Side-chain substitutions in a minibinder against a Streptomyces enzyme

The starting design is a 91-residue minibinder, modelled against a putative gamma-glutamylcyclotransferase from Streptomyces. All structures and binding effects described here are predicted by computation, and none is measured.

Target sequence: MLHRSTASPATAVAGPDRLAANPDVLFVYGTLQFPEVLEALLGLIPDSVPATARGWRAAALANRVYPGLVAADDTATGLLLTDLSPEEWRVLDTFEDDWYDLRRLHLASGGHGWAYVWPGDEVLPGNWDAEAFRSRHLSAYAARCARITTRDDARVS

Starting binder sequence: SKKEMMERLIEILSEAVIEMDEIESRVKFMEEIFEGVREVLKGYVSGVYVKDGKAYVSYEGVDVVFSLNSSFEFFNLHFYLVDILYDVLEQ

A model of the two together, with the target as the first chain:
């Protein structure tokens, strides 16, 4: 009798444990590319290197200020965050929309990255406009991120 | 002026995204915001209103609904309205 799967938490309130696969490096293509957001969430700006993922696009999403990574005949440009601690992984994963799946991708470099991919509907035909986000929303978005993290720290500690 | 009112709404929406945990506060806030939105976006939005804890926005033939009981949806509603305001200001 195979019962290992019965130990998985019920997912009625939360999705699957996205960190159960022990991801190691994070490919970021949206709001986590901005140092202001990373500093607000983590209290530091992690080391990063440029990276691209062929066969993907950072799509604009209906009703969300942030993008979704979806399969496409395109190339998604972003950063690879290579030195995240387990606690930093947890903070970022808690921040990410529950609708995202965490998936291991092949990168153009020949290496890999784990990325939050969008499995859902309401993907717009256009790609997410990072410069519009920077000019219109970044300051308020980062301030919200900092406030969420402060509340979580007080609650956990 | 209309332009000054739109710029003021952008400031208010951007600052308010930081605070408000209770649905009653969010409803009251959005009712006040939508009064301003109806004034400055007359001719652009076909309807904005709050009903049963949800905010409804009709803009350029697209109807969007945000649950004010969801922090993520309330968060995104602010940025959605800010985008509409910027789009109109650029015309």
């Amino acid at each position: 009798m195979l019962h290992r799967s019965t130990a998985s938490p019920a997912t009625a309130v939360a999705g699957p444990d996205r960190l159960a696969a022990n991801p190691d490096v994070l490919f970021v293509y949206g709001t986590l590319q901005f140092p202001e957001v990373l500093e607000a969430l983590l209290g530091l700006i992690p080391d990063s290197v440029p990276a691209t993922a062929r066969g993907w696009r950072a799509a604009a999403l209906a009703n969300r200020v942030y993008p979704g990574l979806v399969a496409a005949d395109d190339t998604a440009t972003g950063l690879l965050l290579t030195d995240l601690s387990p606690e930093e992984w947890r903070v970022l994963d808690t921040f990410e929309d529950d609708w995202y799946d965490l998936r291991r991708l092949h990168l153009a470099s020949g290496g890999h990255g784990w990325a939050y991919v969008w499995p859902g509907d309401e993907v717009l035909p256009g790609n997410w406009d990072a410069e519009a986000f920077r000019s219109r929303h970044l300051s308020a978005y980062a301030a919200r991120c900092a406030r969420i993290t402060t509340r979580d720290d007080a609650r956990v500690s | 002026s209309k332009k000054e009112m739109m710029e003021r709404l952008i400031e208010i929406l951007s600052e308010a995204v930081i605070e408000m945990d209770e649905i009653e506060s969010r409803v009251k806030f959005m009712e006040e915001i939508f009064e301003g939105v109806r004034e400055v976006l007359k001719g652009y939005v076909s309807g904005v209103y709050v009903k049963d804890g949800k905010a409804y926005v009709s803009y350029e033939g697209v109807d969007v609904v945000f649950s004010l009981n969801s922090s993520f949806e309330f968060f995104n509603l602010h940025f959605y309205l800010v985008d509409i305001l910027y789009d109109v200001l650029e015309q």

The binder rests mainly on its third helix, against an arginine-rich surface. Its N76 lies against target R64 and hydrogen-bonds to the backbone of target V65, both in a loop. Binder F75 meets target Y141 and R144, while binder F79 sits among target V65, H137, A140 and Y141. Farther along, binder V82 and D83 contact target H137, and binder D83, Y86, D87 and E90 gather around target R136. From the binder's first helix, I18 reaches target R147 and D21 pairs with target R151.

Each candidate is made from the incumbent, the best design so far, and judged against it.

The first candidate carries N76W, replacing the third-helix asparagine that contacts target R64 and V65. It is a poorer predicted binder and is set aside. The tryptophan only grazes target N63 and V65, and the backbone hydrogen bond is gone. A small amide probably suits this loop better than a bulky ring does.

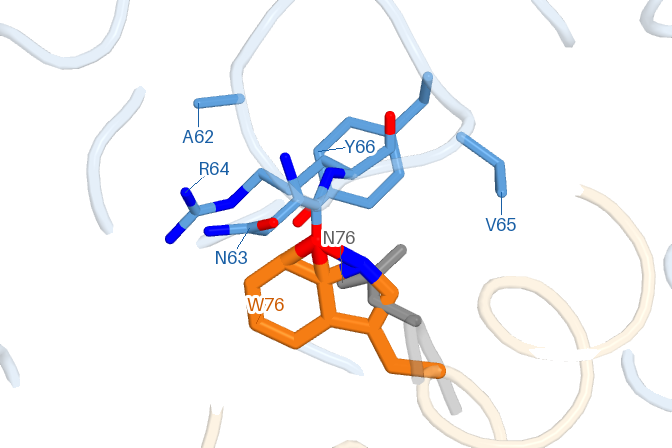
N76W beside target residues A62 to Y66, with the old side chain in gray, the new one in orange and the target's residues in blue. Throughout, dashed lines are the polar contacts of just the one model drawn; a bond that most other predictions lack is treated as absent in the text.

In the first helix, I18E puts an acid in place of the isoleucine that lies against target R147 and shares a backbone hydrogen bond with it. The calculation has no real preference, so I18 stays. The glutamate contacts target R144 and R147, with a salt bridge to R144 and backbone hydrogen bonds to R147 and R151. The cost of drawing charged groups out of water may cancel what they gain by pairing.

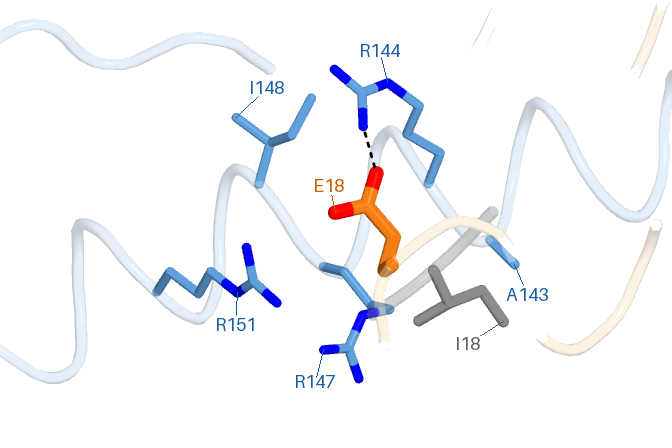
I18E with target A143, R144, R147, I148 and R151.

S71A removes the hydroxyl from a third-helix serine that only brushes target R144. Predicted binding is essentially unchanged, and the incumbent stands. Alanine makes the same marginal contact, which suggests that the hydroxyl contributes little.

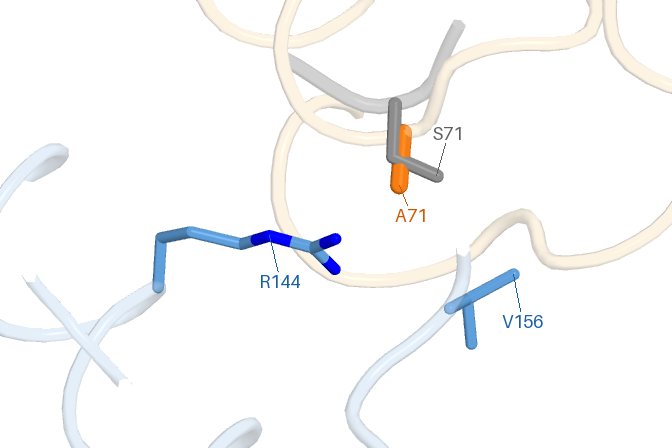
S71A with target R144 and V156.

V17L lengthens a first-helix side chain that is just within reach of target A140 and R144. This candidate comes out about level with the incumbent and is not kept. Leucine settles against both target residues and gains a backbone hydrogen bond to R144. The contacts do not explain why the closer fit brings no advantage.

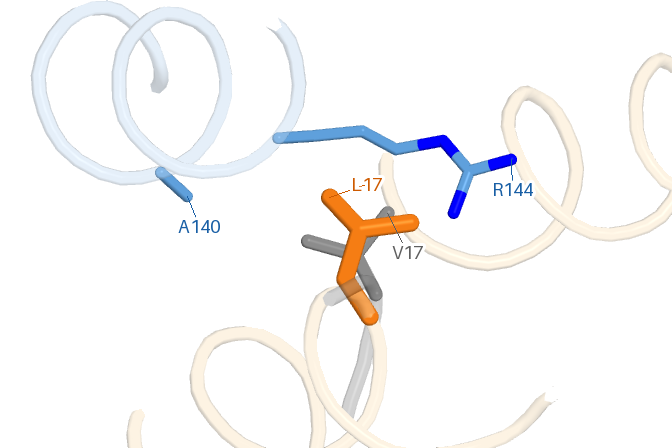
V17L with target A140 and R144.

The next candidate combines V64Q and D83H. V64, on the binder's third strand, scarcely reaches target N63, whereas D83 forms a salt bridge with target R136 and rests against target H137, hydrogen-bonding to it. The pair is strongly disfavored by the calculation, which finds no reliable placement for the binder. Loss of the negative charge beside R136 is a plausible cause, but the two substitutions cannot be judged separately.

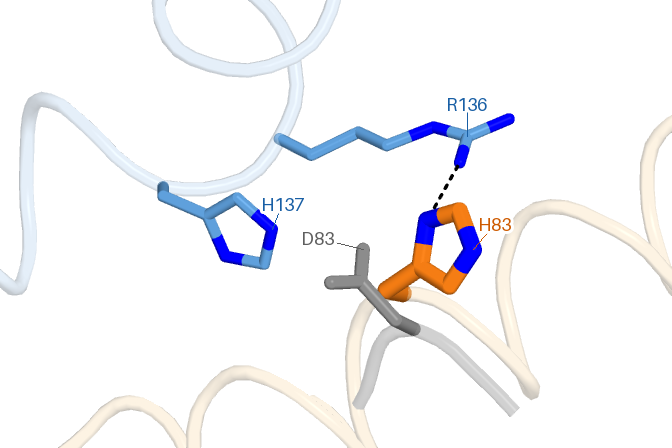
D83H with target R136 and H137.

Y86Q exchanges the third-helix tyrosine lying against target R136 for a flexible amide. The result is a far poorer predicted binder, whose position on the target is uncertain. An aromatic ring offers arginine a broad, flat surface, and glutamine probably cannot stand in for it.

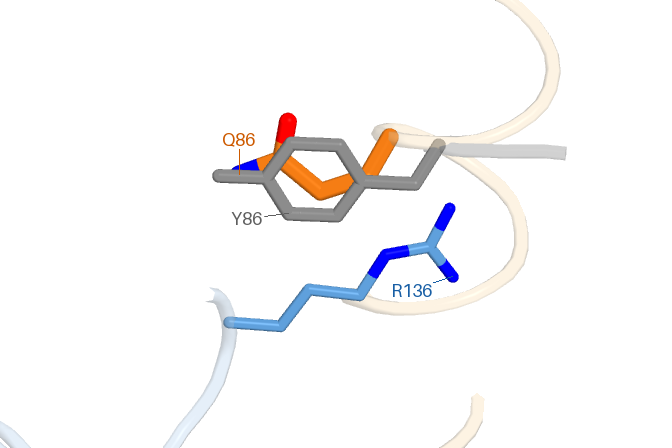
Y86Q with target R136.

D83E keeps the charge that faces target R136 and H137 but adds one methylene group. The calculation disfavors it, and aspartate is retained. Glutamate preserves the salt bridge, the hydrogen bond and the packing, yet the binder shifts on the target. The longer side chain may hold these partners only at the expense of the fit elsewhere.

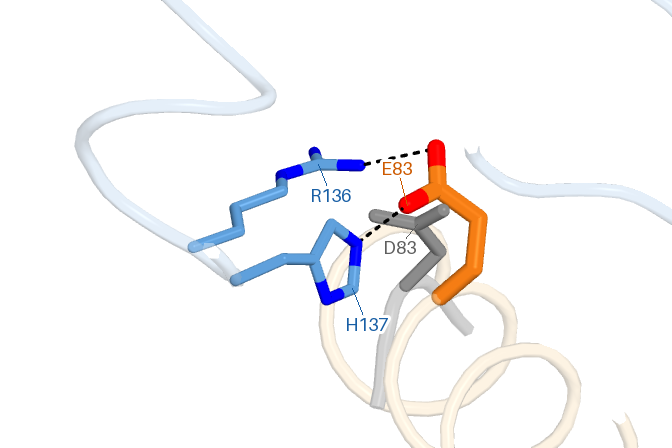
D83E with target R136 and H137.

At the same position, D83W offers target R136 and H137 a large aromatic group instead of the aspartate. Predicted binding falls sharply, and no dependable model of the complex emerges. Tryptophan cannot form the salt bridge and probably crowds the site. Together with the glutamate result, this suggests that both charge and size matter here.

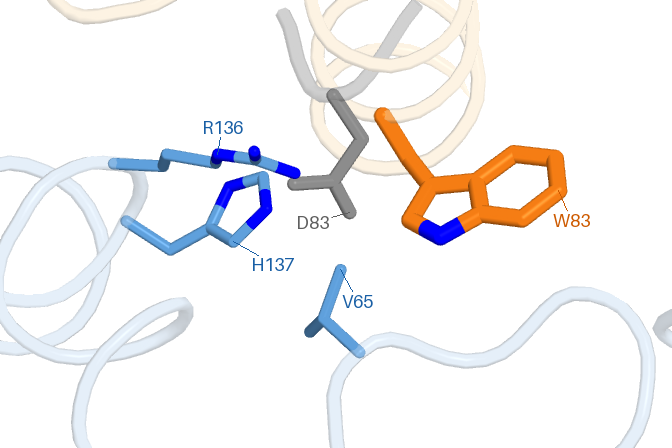
D83W with target V65, R136 and H137.

Y86D replaces the ring resting on target R136 with a short acid. This candidate is heavily disfavored by the calculation and cannot be placed with confidence. Binder D83, D87 and E90 already pair with that arginine, so another carboxylate may mostly repel its neighbors. As with glutamine, the missing ring is a likely cause too.

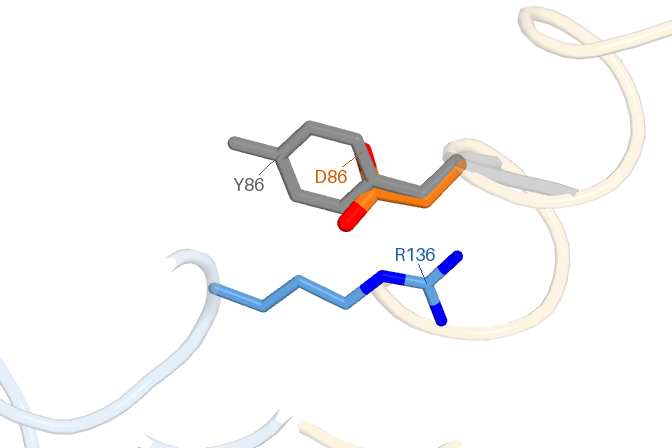
Y86D laid onto the incumbent's pose, with target R136.

I18L moves the branch point of the hydrophobic side chain that contacts target R147. It is neither a better nor a poorer predicted binder to any clear degree, so isoleucine remains. Leucine keeps the backbone hydrogen bond and spreads across target A143, R144 and R147. The exact shape of this side chain seems to matter little.

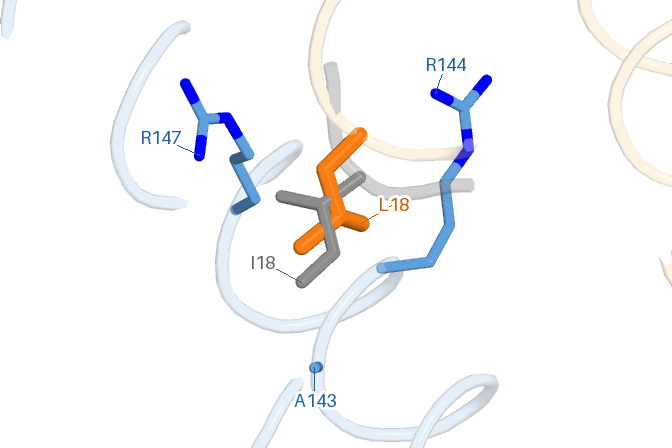
I18L with target A143, R144 and R147.

I18Q puts a neutral, polar group at that same contact with target R147. The calculation again finds little difference, and the incumbent is unchanged. Glutamine gives up the packing but retains the backbone hydrogen bond. That bond is common to every residue tried here, which may explain the position's tolerance.

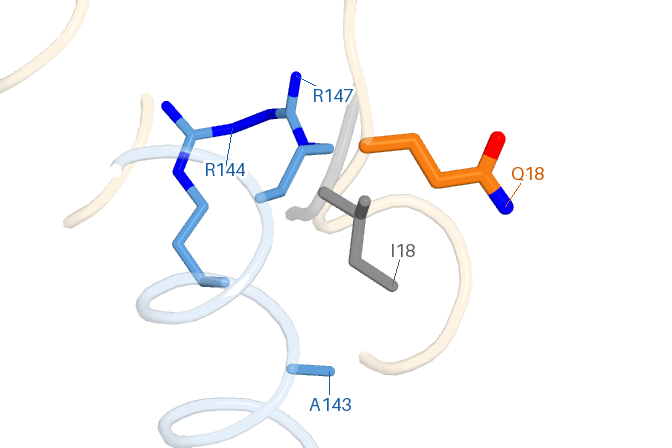
I18Q with target A143, R144 and R147.

D21N and F79R come together. The first neutralizes the aspartate paired with target R151, and the second replaces the phenylalanine nestled among target V65, H137, A140 and Y141. The candidate is a much poorer predicted binder, with no trustworthy bound arrangement. Removing an acid and adding a base could each be costly against so many arginines, as could losing the ring, but neither substitution is tested alone.

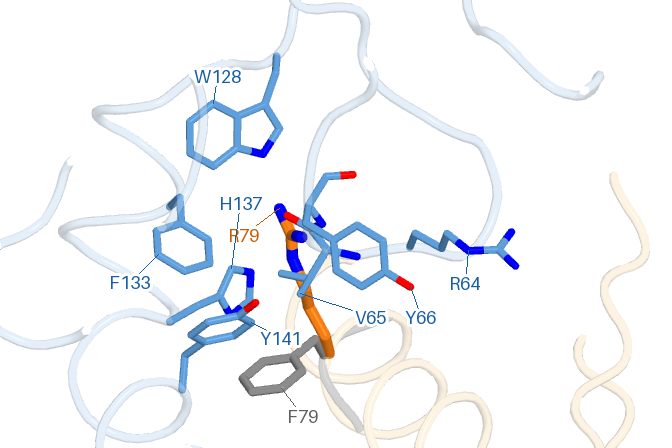
F79R laid onto the incumbent's pose, with target residues including V65, F133, H137 and Y141.

Another candidate makes two substitutions in the third helix, S71E and Y80I. The serine lightly touches target R144, and the tyrosine has no consistent partner on the target. The calculation favors the pair, and this candidate becomes the incumbent. E71 forms a salt bridge with target R151, and I80 lies against target N63. The binder shifts, and its F75 loses contact with target Y141. Either new interaction could account for the gain, so the credit belongs to the combination.

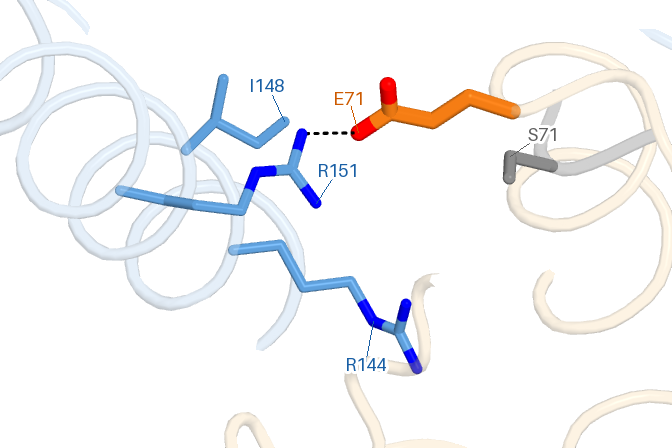
S71E with target R144, I148 and R151.

I80P changes the newly introduced isoleucine, which contacts target N63, to proline. It is strongly disfavored by the calculation, so I80 stays. No convincing bound position is found. Proline lacks the backbone NH needed for helical hydrogen bonding, and it probably distorts the helix that carries most of the interface.

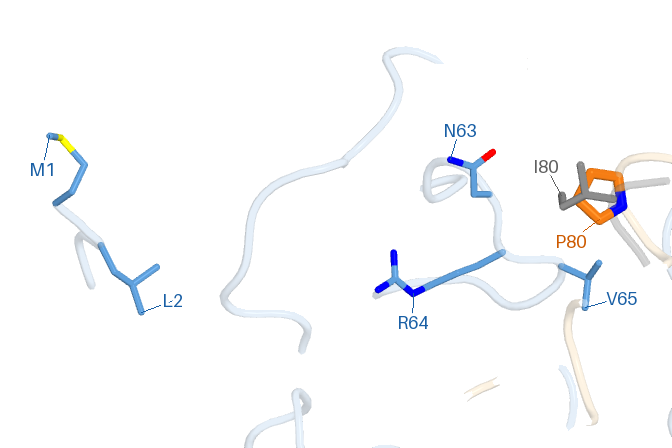
I80P with target M1, L2, N63, R64 and V65.

On the third strand, V64H replaces a valine that in the incumbent now rests against target N63. This is a better predicted binder, and H64 is carried forward with E71 and I80. The histidine hydrogen-bonds to N63, and the binder moves again. Its F75 regains target Y141, its N76 recovers the hydrogen bond to the backbone of target V65, and its E15 gains a backbone hydrogen bond to target R147. A polar partner likely suits the target's asparagine, though the adjusted seating may matter as much.

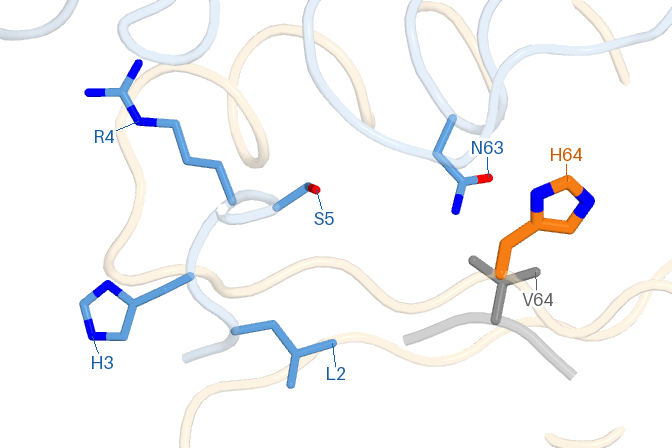
V64H with target N63 and target residues L2 to S5.

D83S puts a small, uncharged hydroxyl in place of the carboxylate that engages target R136 and H137. Predicted binding is far weaker, and the substitution is dropped. Serine still hydrogen-bonds to H137, but it loses the packing there and the salt bridge to R136. The hydrogen bonds just gained by binder E15 and N76 also disappear, as does a contact between binder I18 and target R144. The aspartate appears to help position the whole binder.

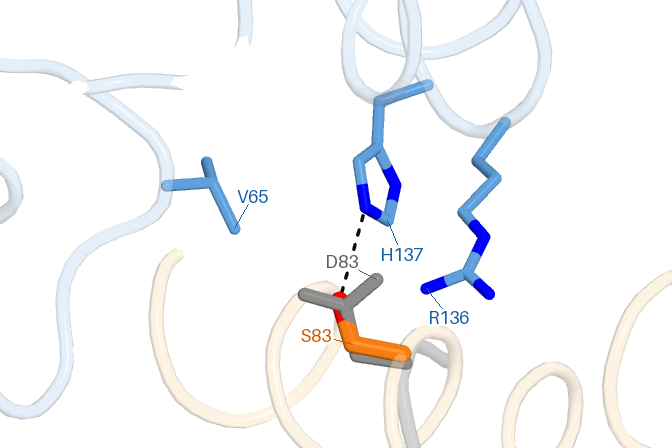
D83S with target V65, R136 and H137.

H64R is paired with F79H. In the incumbent, H64 hydrogen-bonds to target N63, and F79 contacts target V65, H137, A140, Y141 and R144. The calculation disfavors this candidate, and neither substitution is kept. Binder R64 still hydrogen-bonds to N63 and also lies against it. H79 keeps target V65 and H137, adding a hydrogen bond to the latter, but loses A140, Y141 and R144. The binder shifts, and its E15 and I18 lose contacts. The smaller, more polar ring is a reasonable suspect, although its effect is not isolated.

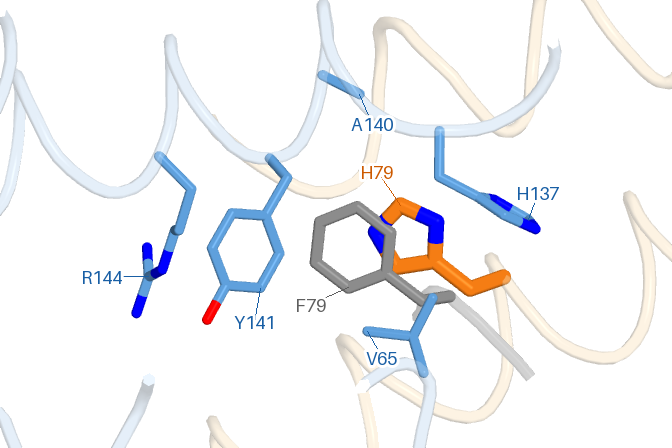
F79H with target V65, H137, A140, Y141 and R144.

Y86F removes the hydroxyl from the tyrosine that lies against target R136. The candidate is favored by the calculation and takes over as the incumbent. Phenylalanine keeps the contact with R136, and the differences appear in the first helix. Binder I18 gains target A143 and trades its packing against target R144 for a backbone hydrogen bond, while binder E19 meets target R147 and binder E15 loses its bond there. Set beside glutamine and aspartate, this suggests that the ring is what position 86 needs. The local contacts do not show why removing the hydroxyl helps.

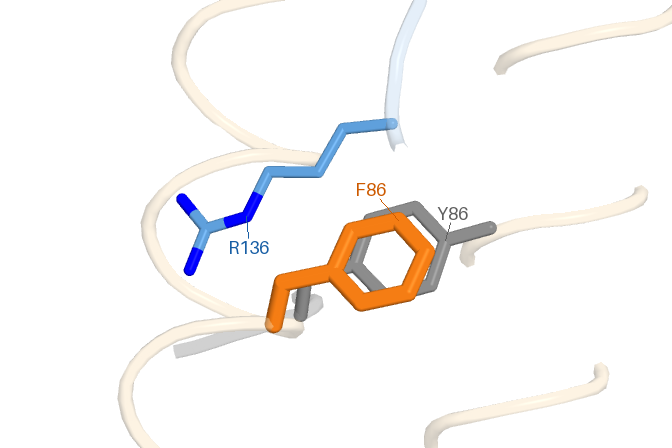
Y86F with target R136.

That candidate is the best design overall. With V64H, S71E, Y80I and Y86F, it is a far better predicted binder than the starting design, and its interface is modelled with confidence.

Final binder sequence: SKKEMMERLIEILSEAVIEMDEIESRVKFMEEIFEGVREVLKGYVSGVYVKDGKAYVSYEGVDHVFSLNSEFEFFNLHFILVDILFDVLEQ

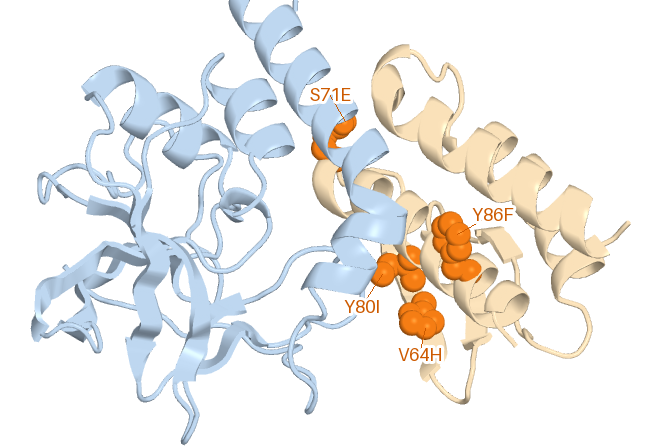
The final complex, with the target in pale blue, the binder in pale orange and the side chains that differ from the start as orange spheres.

Against this target, the predictions favor an unbroken helix bearing acids and aromatic rings. Around target R136 and H137, they prefer aspartate at binder position 83 and an aromatic ring at 86, with phenylalanine the best of those tried. Binder D87 and E90 add salt bridges to R136. Binder F75, F79 and V82 cover the patch formed by target V65, H137, A140, Y141 and R144, where hydrophobic side chains appear suitable, though none of the three is varied alone.

At the target loop from N63 to Y66, the predictions favor a small hydrogen-bonding residue such as binder N76 and a histidine at binder position 64, with binder I80 and F66 resting against N63. In the final model, first-helix acids E19, D21 and E22 pair with the cluster of target R144, R147 and R151. Binder E71 no longer shows its salt bridge, so that pairing should not be treated as a requirement, and binder position 18 accepts varied side chains.

The calculations argue against lengthening or neutralizing the binder's D83, removing its ring at 86, or placing tryptophan at 76 or proline at 80. Less certainly, they also argue against a polar or positively charged side chain at binder position 79.